The target is a DUF5753 domain-containing protein from Nocardiopsis.

Target sequence: MITGLLQTPEYARQTLTHPLVNRGAEWRTALARRLERQQILYRPGKRFVFVLTEAALRWPLCPPEVMALQMDRIASLSELAGVDIRIVPAHPPVPSGPLNGFTIYDDRLVTVEVFTGELALRDPKDISYSREIFDFFHEHALSGENTRSFLDGLAQEFRFRAQTDIP

Starting binder sequence: GKLKIIEIPIKFGDLSITIPIEFSDDDDDDVVEFEKNLKNDDYNVKSQVYLFKTDDGVVLLIIYIVIYLKNGKPRVKDKFYIFKVKLD

Predicted complex (target, then binder):
Amino acid sequence: MITGLLQTPEYARQTLTHPLVNRGAEWRTALARRLERQQILYRPGKRFVFVLTEAALRWPLCPPEVMALQMDRIASLSELAGVDIRIVPAHPPVPSGPLNGFTIYDDRLVTVEVFTGELALRDPKDISYSREIFDFFHEHALSGENTRSFLDGLAQEFRFRAQTDIP
Amino acid sequence: GKLKIIEIPIKFGDLSITIPIEFSDDDDDDVVEFEKNLKNDDYNVKSQVYLFKTDDGVVLLIIYIVIYLKNGKPRVKDKFYIFKVKLD
């Protein structure tokens, strides 16, 4: 699943309204809050590094039209000065796979989202290990114009599926 | 409830675009348009548009826009707009 800071409104809405996730919770307020948080990407003095897997980008959580716009959004955000977006392609295969997604905040906190909530890791050993894992995948990831070309290709694949009714 | 049209003026550098949004003023109905294509000689616009009321009585209008040049680039610019009106 694509991280909330990079989501279009419809991608976000579908993650918030999925029956396994939304067990009666108010999704409308949550959607607005998630989208409002994205303003942090435009703040001067902030730096964001995202490492996304091809598998997460390709997972057809949404209809192909929505997925195509989602690829376009990520490509557009990758052009922001404070935003570095990298993609680990499925090929050539990386010698290790990510077991889960996580977020590292400076050197003080790691968070992990699971179905039942969010884990907060503040032990320096857990933070250091998470950074080592992040650096490994970061080194194997596409960057810059290669990231944007990869996303443009995915968007075209999804637009083709929308025209042929292939999910 | 009457059908209403809000026209949202959007400026991206030298491009000026007006996005028409049709909605009912019925408070119980959400408006969700996940893709709206507006055509022009030089570009296409796709949008995701939401109008809904939260539990605390705030009406939200969310607009996401992507502009594509017809002659090659898959995208030119994108932007969110979020408008909040609190009902008393």

All structures and outcomes here were computed rather than measured, so every statement about binding is a prediction from a modeled interface.

## Mutant 1

The binder's replacements were p.Gln48Ala/p.Ile62Val. Gln48 had hydrogen-bonded to the backbone of target Glu10 and touched Leu69, while Ile62 rested against target Pro9 and Leu35. Predicted affinity increased, and this mutant became the baseline. Ala48 made no lasting contact, Val62 kept both partners, and binder Phe52 and Leu60 gained contacts along target Arg13, Trp27 and Ala32. Smaller side chains may have let the sheet settle differently, though neither replacement could be credited alone.

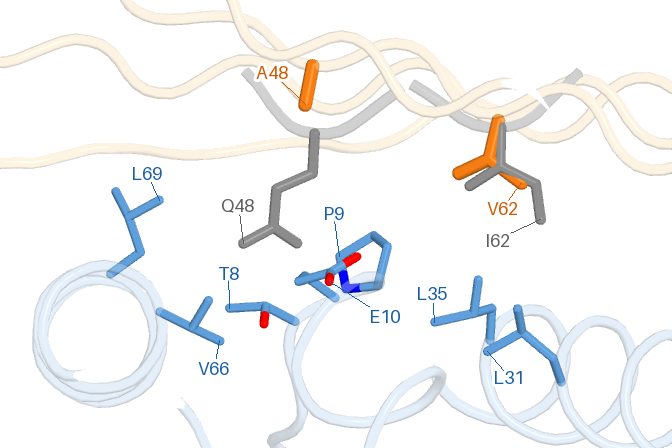
Binder p.Gln48Ala/p.Ile62Val near target Pro9, Glu10, Leu35 and Leu69, with old side chains gray, new ones orange and target residues blue. Here and below, any dashes link polar atoms that lie close in one sampled model; only those that persist from model to model count as bonds in the text.

## Mutant 2

In p.Leu60Asn/p.Val76Gln, polar amides replaced binder Leu60, which lay against target Ala32, and Val76, which lay against target Asp72. The predicted effect was strongly negative. No reliable binding arrangement emerged, perhaps because amides are poor substitutes for nonpolar packing and both normally sit less comfortably in a strand.

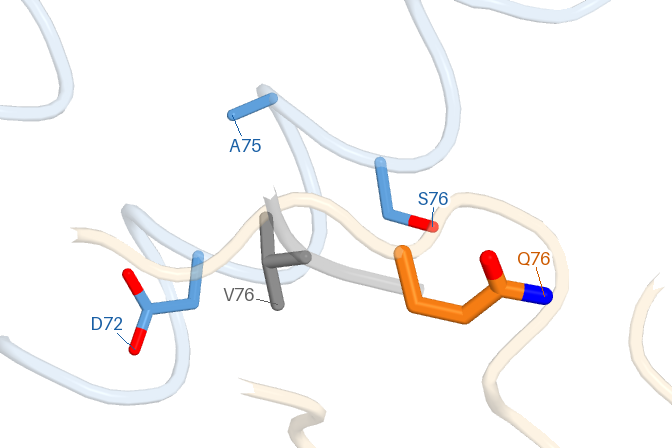
Binder p.Val76Gln, superimposed on the earlier pose, near target Asp72, Ala75 and Ser76.

## Mutant 3

Next came p.Phe34Lys/p.Lys77Tyr. In the baseline, binder Phe34 had no persistent partner and Lys77 only grazed target Ser76. The pair was predicted to be very damaging. Lys34 and Tyr77 engaged the target no more than their predecessors, while binder Pro74 and Val76 lost touch with target Glu79 and Asp72, respectively. The replaced residues' own contacts did not explain so large a loss.

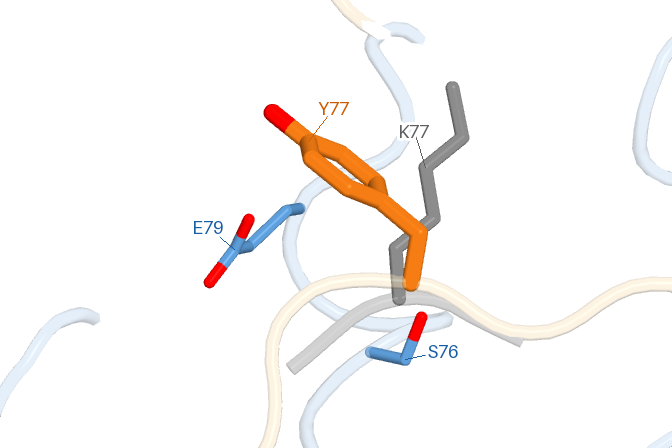
Binder p.Lys77Tyr beside target Ser76 and Glu79.

## Mutant 4

The replacements p.Phe52Asp/p.Leu60Met altered two neighboring binder strands. Phe52 had nestled among target Arg13, Trp27, Arg28 and Leu31, and Leu60 touched target Ala32. Predicted affinity fell sharply, and the binder could not be placed with confidence. Despite the nearby arginines, a small carboxylate probably could not stand in for a ring covering tryptophan and leucine, although Met60 may have contributed.

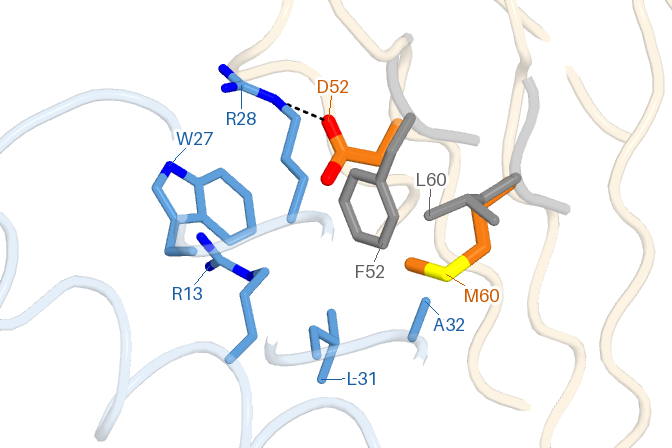
Binder p.Phe52Asp/p.Leu60Met among target Arg13, Trp27, Arg28, Leu31 and Ala32.

## Mutant 5

With p.Asp78Trp/p.Phe80Tyr, two binder side chains grew. Asp78 had formed a salt bridge with target Arg73 and hydrogen bonds with Ser76; Phe80 had contacted target Pro9, Leu35, Gln38 and Arg73. The change was predicted to be harmful. The binder adopted a different pose, with Trp78 occupying Phe80's former site and Tyr80 moving to target Leu35 and Glu36. The bulky indole apparently claimed that site at the expense of the salt bridge.

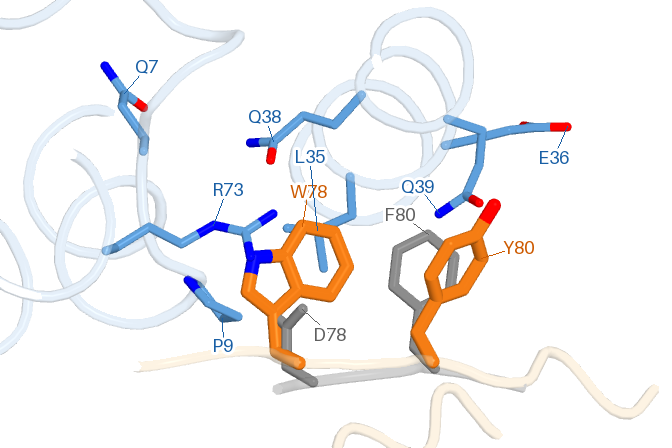
Binder p.Asp78Trp/p.Phe80Tyr, with the old binder superimposed on the new pose, near target Pro9, Leu35, Glu36, Gln38 and Arg73.

## Mutant 6

In p.Phe80Ile/p.Asp88Asn, the binder lost the ring facing target Pro9, Leu35, Gln38 and Arg73, and the charge on a terminal side chain with no regular partner. The predicted effect was positive, and both replacements entered the baseline. Ile80 retained target Pro9 and Arg73, binder Asp78 added packing against target Ser76, and Asn88 remained unengaged. A compact, strand-favoring isoleucine may have fitted better, though an effect of the lost charge could not be excluded.

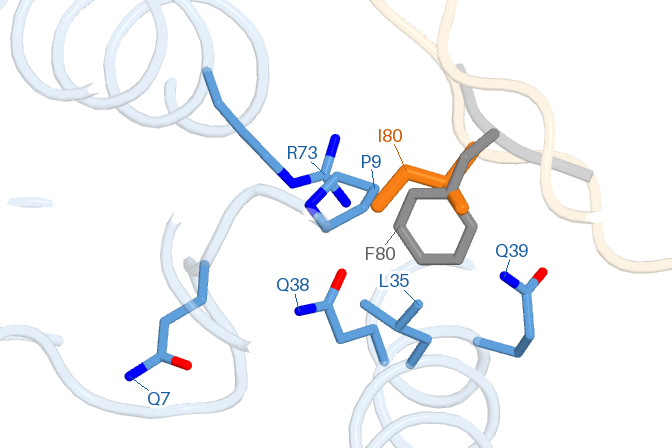
Binder p.Phe80Ile near target Pro9, Leu35, Gln38 and Arg73.

## Mutant 7

Two binder aspartates changed in p.Asp30Glu/p.Asp78Asn. Asp30 had touched target Trp27 and paired with Arg28, while Asp78 paired with target Arg73 and hydrogen-bonded to Ser76. Predicted affinity decreased steeply, and no dependable pose was found. Lengthening one acid and neutralizing the other could have disturbed both salt bridges at once.

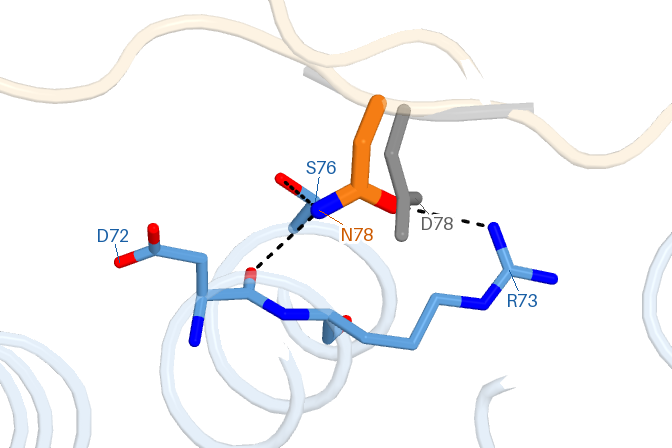
Binder p.Asp78Asn near target Asp72, Arg73 and Ser76.

## Mutant 8

The combination p.Asp55Asn/p.Asp78Asn neutralized binder Asp55, which sat against the like-charged target Glu26, along with Asp78, the partner of target Arg73 and Ser76. This was predicted to be highly damaging. Again the model could not settle on a placement. Any relief of repulsion at Glu26 seemed insufficient, and the replacement shared with mutant 7 cast suspicion on Asn78.

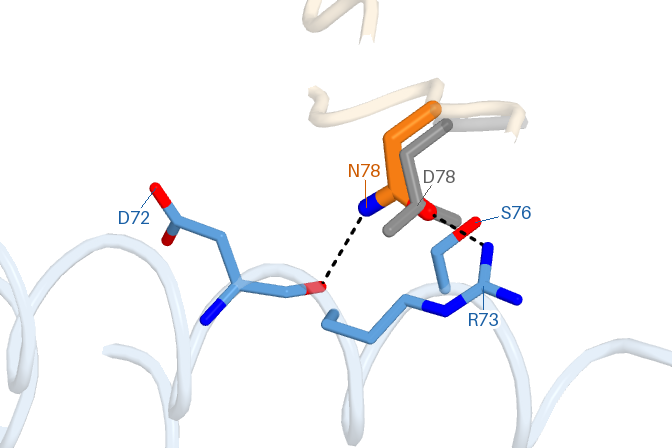
Binder p.Asp78Asn with target Arg73, Ser76 and neighboring Asp72.

## Mutant 9

Before p.Tyr68Ile/p.Arg75His, binder Tyr68 hydrogen-bonded to target Asp72, and Arg75 formed salt bridges with target Asp72 and Asp152. The replacements had a large negative predicted effect. Ile68 lost steady contact, and His75 made only a hydrogen bond to target Glu79. Binder Lys77 gained a salt bridge with that glutamate, but this acidic patch probably needed the hydroxyl and long cation it had lost.

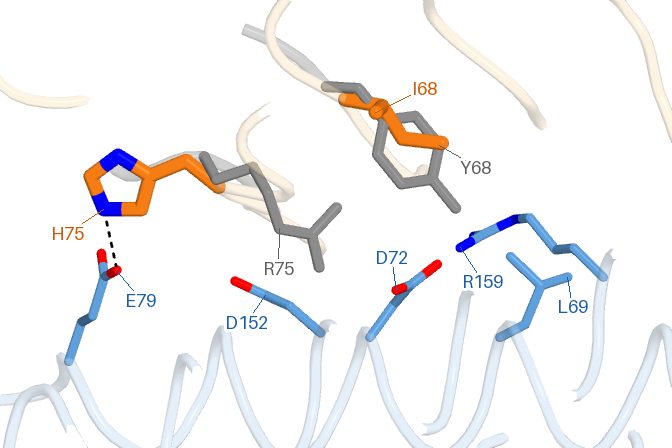
Binder p.Tyr68Ile/p.Arg75His near target Asp72, Glu79, Asp152 and Arg159.

## Mutant 10

The pair p.Tyr68His/p.Val76Ile changed binder Tyr68, which packed and hydrogen-bonded with target Asp72, and Val76, which touched target Asp72 and Ser76. Predicted affinity decreased. His68 preserved the hydrogen bond without the packing, and Ile76 kept both partners. Farther away, binder Tyr50 lost its hydrogen bonds to target Glu10 and its contact with Arg13, suggesting that conservative replacements had shifted the whole sheet.

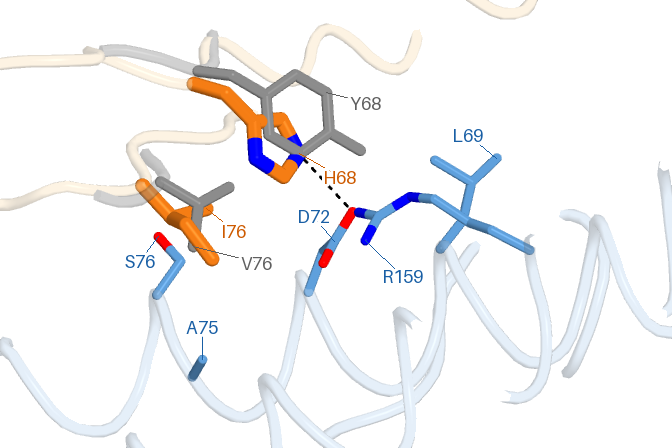
Binder p.Tyr68His/p.Val76Ile near target Asp72, Ala75 and Ser76.

## Mutant 11

The binder regained a starting residue in p.Val62Ile/p.Ile67Leu. Val62 had touched target Pro9 and Leu35, whereas Ile67 had no consistent partner. The pair was predicted to be advantageous and was carried into the baseline. Ile62 additionally reached target Leu31, binder Val32 met target Arg13, and binder Phe34 met target Glu10 and Glu65, although binder Asp78 lost its hydrogen bonds to target Ser76. The extra carbon plausibly filled the hydrophobic patch better; Leu67 made no stable contact but could have acted indirectly.

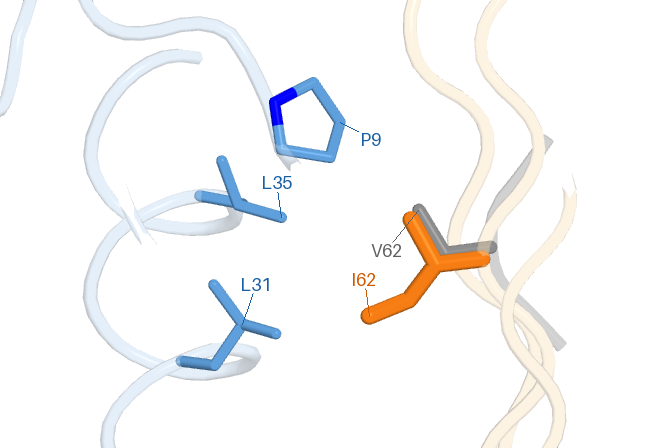
Binder p.Val62Ile among target Pro9, Leu31 and Leu35.

## Mutant 12

In p.Thr54Tyr/p.Asp78Asn, the outgoing binder residues were Thr54, which brushed target Arg28 and Thr29, and Asp78, the salt-bridge partner of target Arg73. The predicted effect was severely negative. Tyr54 remained marginal, and Asn78 held Arg73 through a hydrogen bond and packing. A neutral amide apparently could not replace the charge attraction, though Tyr54 might have shared the blame.

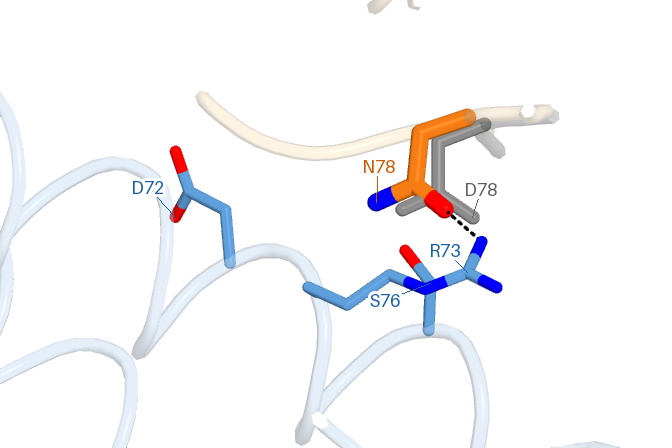
Binder p.Asp78Asn facing target Arg73, with Asp72 and Ser76 nearby.

## Mutant 13

The replacements p.Phe52Tyr/p.Asp78Asn added a hydroxyl to the binder ring facing target Trp27, Arg28 and Leu31, and removed the charge facing target Arg73. Predicted affinity dropped greatly. Tyr52 kept the same neighbors, and Asn78 hydrogen-bonded to target Arg73 and Ser76. Every mutant containing Asn78 had fared much worse, which implicated the missing salt bridge, although that replacement was never tested alone.

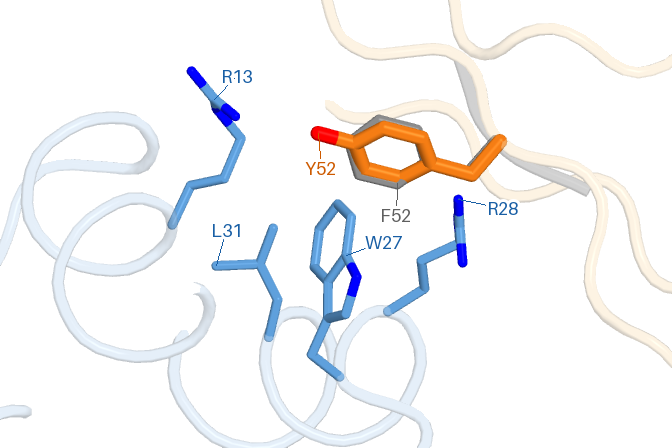
Binder p.Phe52Tyr near target Arg13, Trp27, Arg28 and Leu31.

## Mutant 14

Two binder aromatics changed in p.Phe52Tyr/p.Tyr64Asn. Phe52 had contacted target Trp27, Arg28 and Leu31, and Tyr64 spanned target Thr8, Pro9, Leu69 and Arg73. Together the replacements were predicted to be very harmful. Tyr52 again retained its partners, but Asn64 reached only Pro9, and binder Ile80 lost target Leu35. Removing the broad ring at position 64 likely left the center of the interface underfilled.

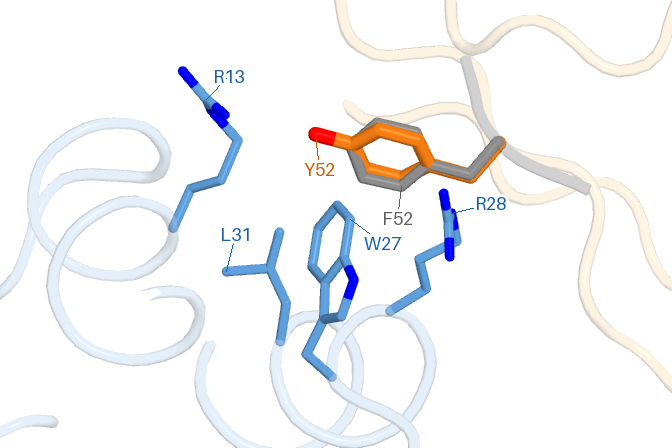
Binder p.Phe52Tyr beside target Trp27, Arg28, Leu31 and Arg13.

## Mutant 15

The combination p.Thr54Tyr/p.Tyr64Asn replaced binder Thr54, at the fringe of target Arg28 and Thr29, and Tyr64, which covered target Thr8, Pro9, Leu69 and Arg73. The predicted effect was negative. Tyr54 merely skimmed the target, and Asn64 again kept only Pro9, pointing to lost central packing. The milder loss than in mutant 14 suggested that tyrosine cost more at position 52 than at 54, for reasons the contacts left unclear.

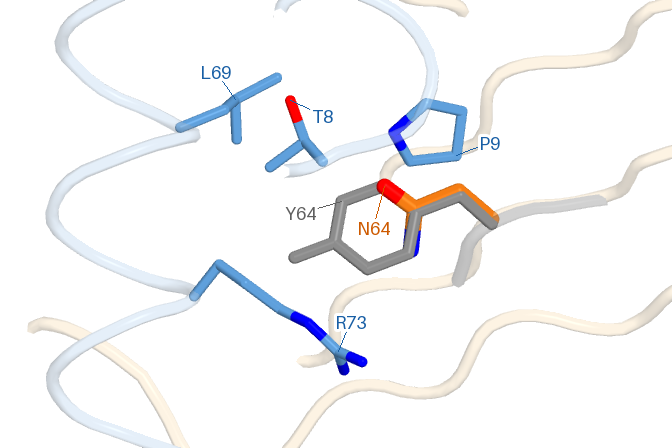
Binder p.Tyr64Asn near target Thr8, Pro9, Leu69 and Arg73.

## Mutant 16

Along one binder strand, p.Ile82Thr/p.Lys84Leu replaced Ile82, which leaned on target Leu35 and Glu36, and Lys84, which formed a salt bridge with that glutamate. Predicted affinity declined. Thr82 hardly reached either residue, and Leu84 had no lasting partner. This edge of the site seemed to favor nonpolar bulk followed by a positive charge, and the mutant supplied neither.

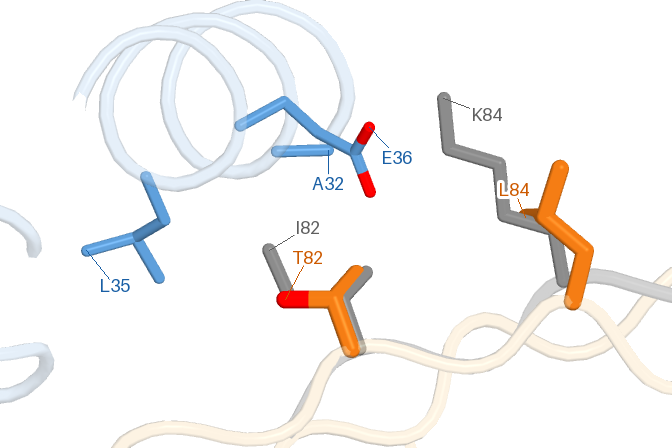
Binder p.Ile82Thr/p.Lys84Leu near target Ala32, Leu35 and Glu36.

## Mutant 17

Two binder loop residues changed in p.Asp30Glu/p.Asn71Lys. Asp30 had paired with target Arg28, while Asn71 had no steady partner. The change was predicted to be damaging. Neither new side chain held the target; binder Asp29 took over the salt bridge, binder Val32 lost target Arg13, and binder Phe34 lost target Glu10 and Glu65. The longer acid may have rearranged the loop and adjoining strand, though Lys71 could have contributed.

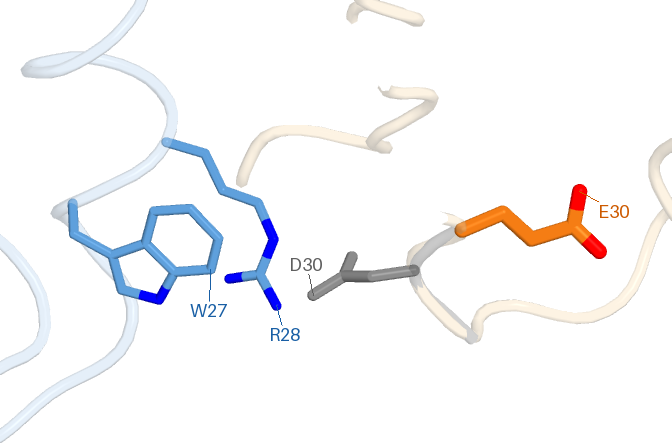
Binder p.Asp30Glu beside target Trp27 and Arg28.

## What the predictions favored

The best design was mutant 11, with predicted affinity far above the starting binder's and a confidently modeled interface. Its net replacements were p.Gln48Ala/p.Ile67Leu/p.Phe80Ile/p.Asp88Asn.

Final binder sequence: GKLKIIEIPIKFGDLSITIPIEFSDDDDDDVVEFEKNLKNDDYNVKSAVYLFKTDDGVVLLIIYIVLYLKNGKPRVKDKIYIFKVKLN

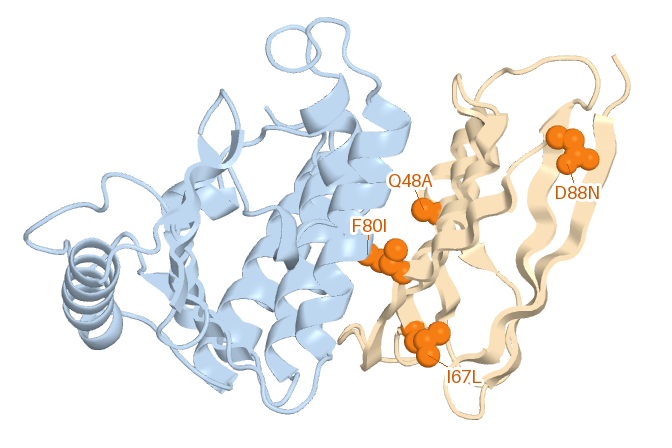
The final complex, with the target pale blue, the binder pale orange and side chains differing from the start shown as orange spheres.

The predictions favored a sheet presenting nonpolar side chains to the target's helices. Binder Leu60, Ile62, Ile80 and Ile82 covered the patch around target Pro9, Leu31, Ala32 and Leu35. Aromatic rings supplied broad contacts: binder Phe52 against target Trp27, Arg28 and Leu31, Tyr64 between target Pro9, Leu69 and Arg73, and Tyr50 and Phe34 around target Glu10. A small alanine sufficed at binder position 48.

Around this core, the models favored complementary charges, most consistently binder Asp78 opposite target Arg73, along with binder Asp30 opposite target Arg28 and binder Lys84 opposite target Glu36. The acidic patch of target Asp72, Glu79 and Asp152 suited a tyrosine at binder position 68 and a long cation at 75.

Because replacements came in pairs, these preferences remained inferences. The predictions argued against neutralizing or enlarging binder Asp78, lengthening Asp30, shrinking Tyr64 or Tyr68, and adding polarity at positions 52, 60 or 82.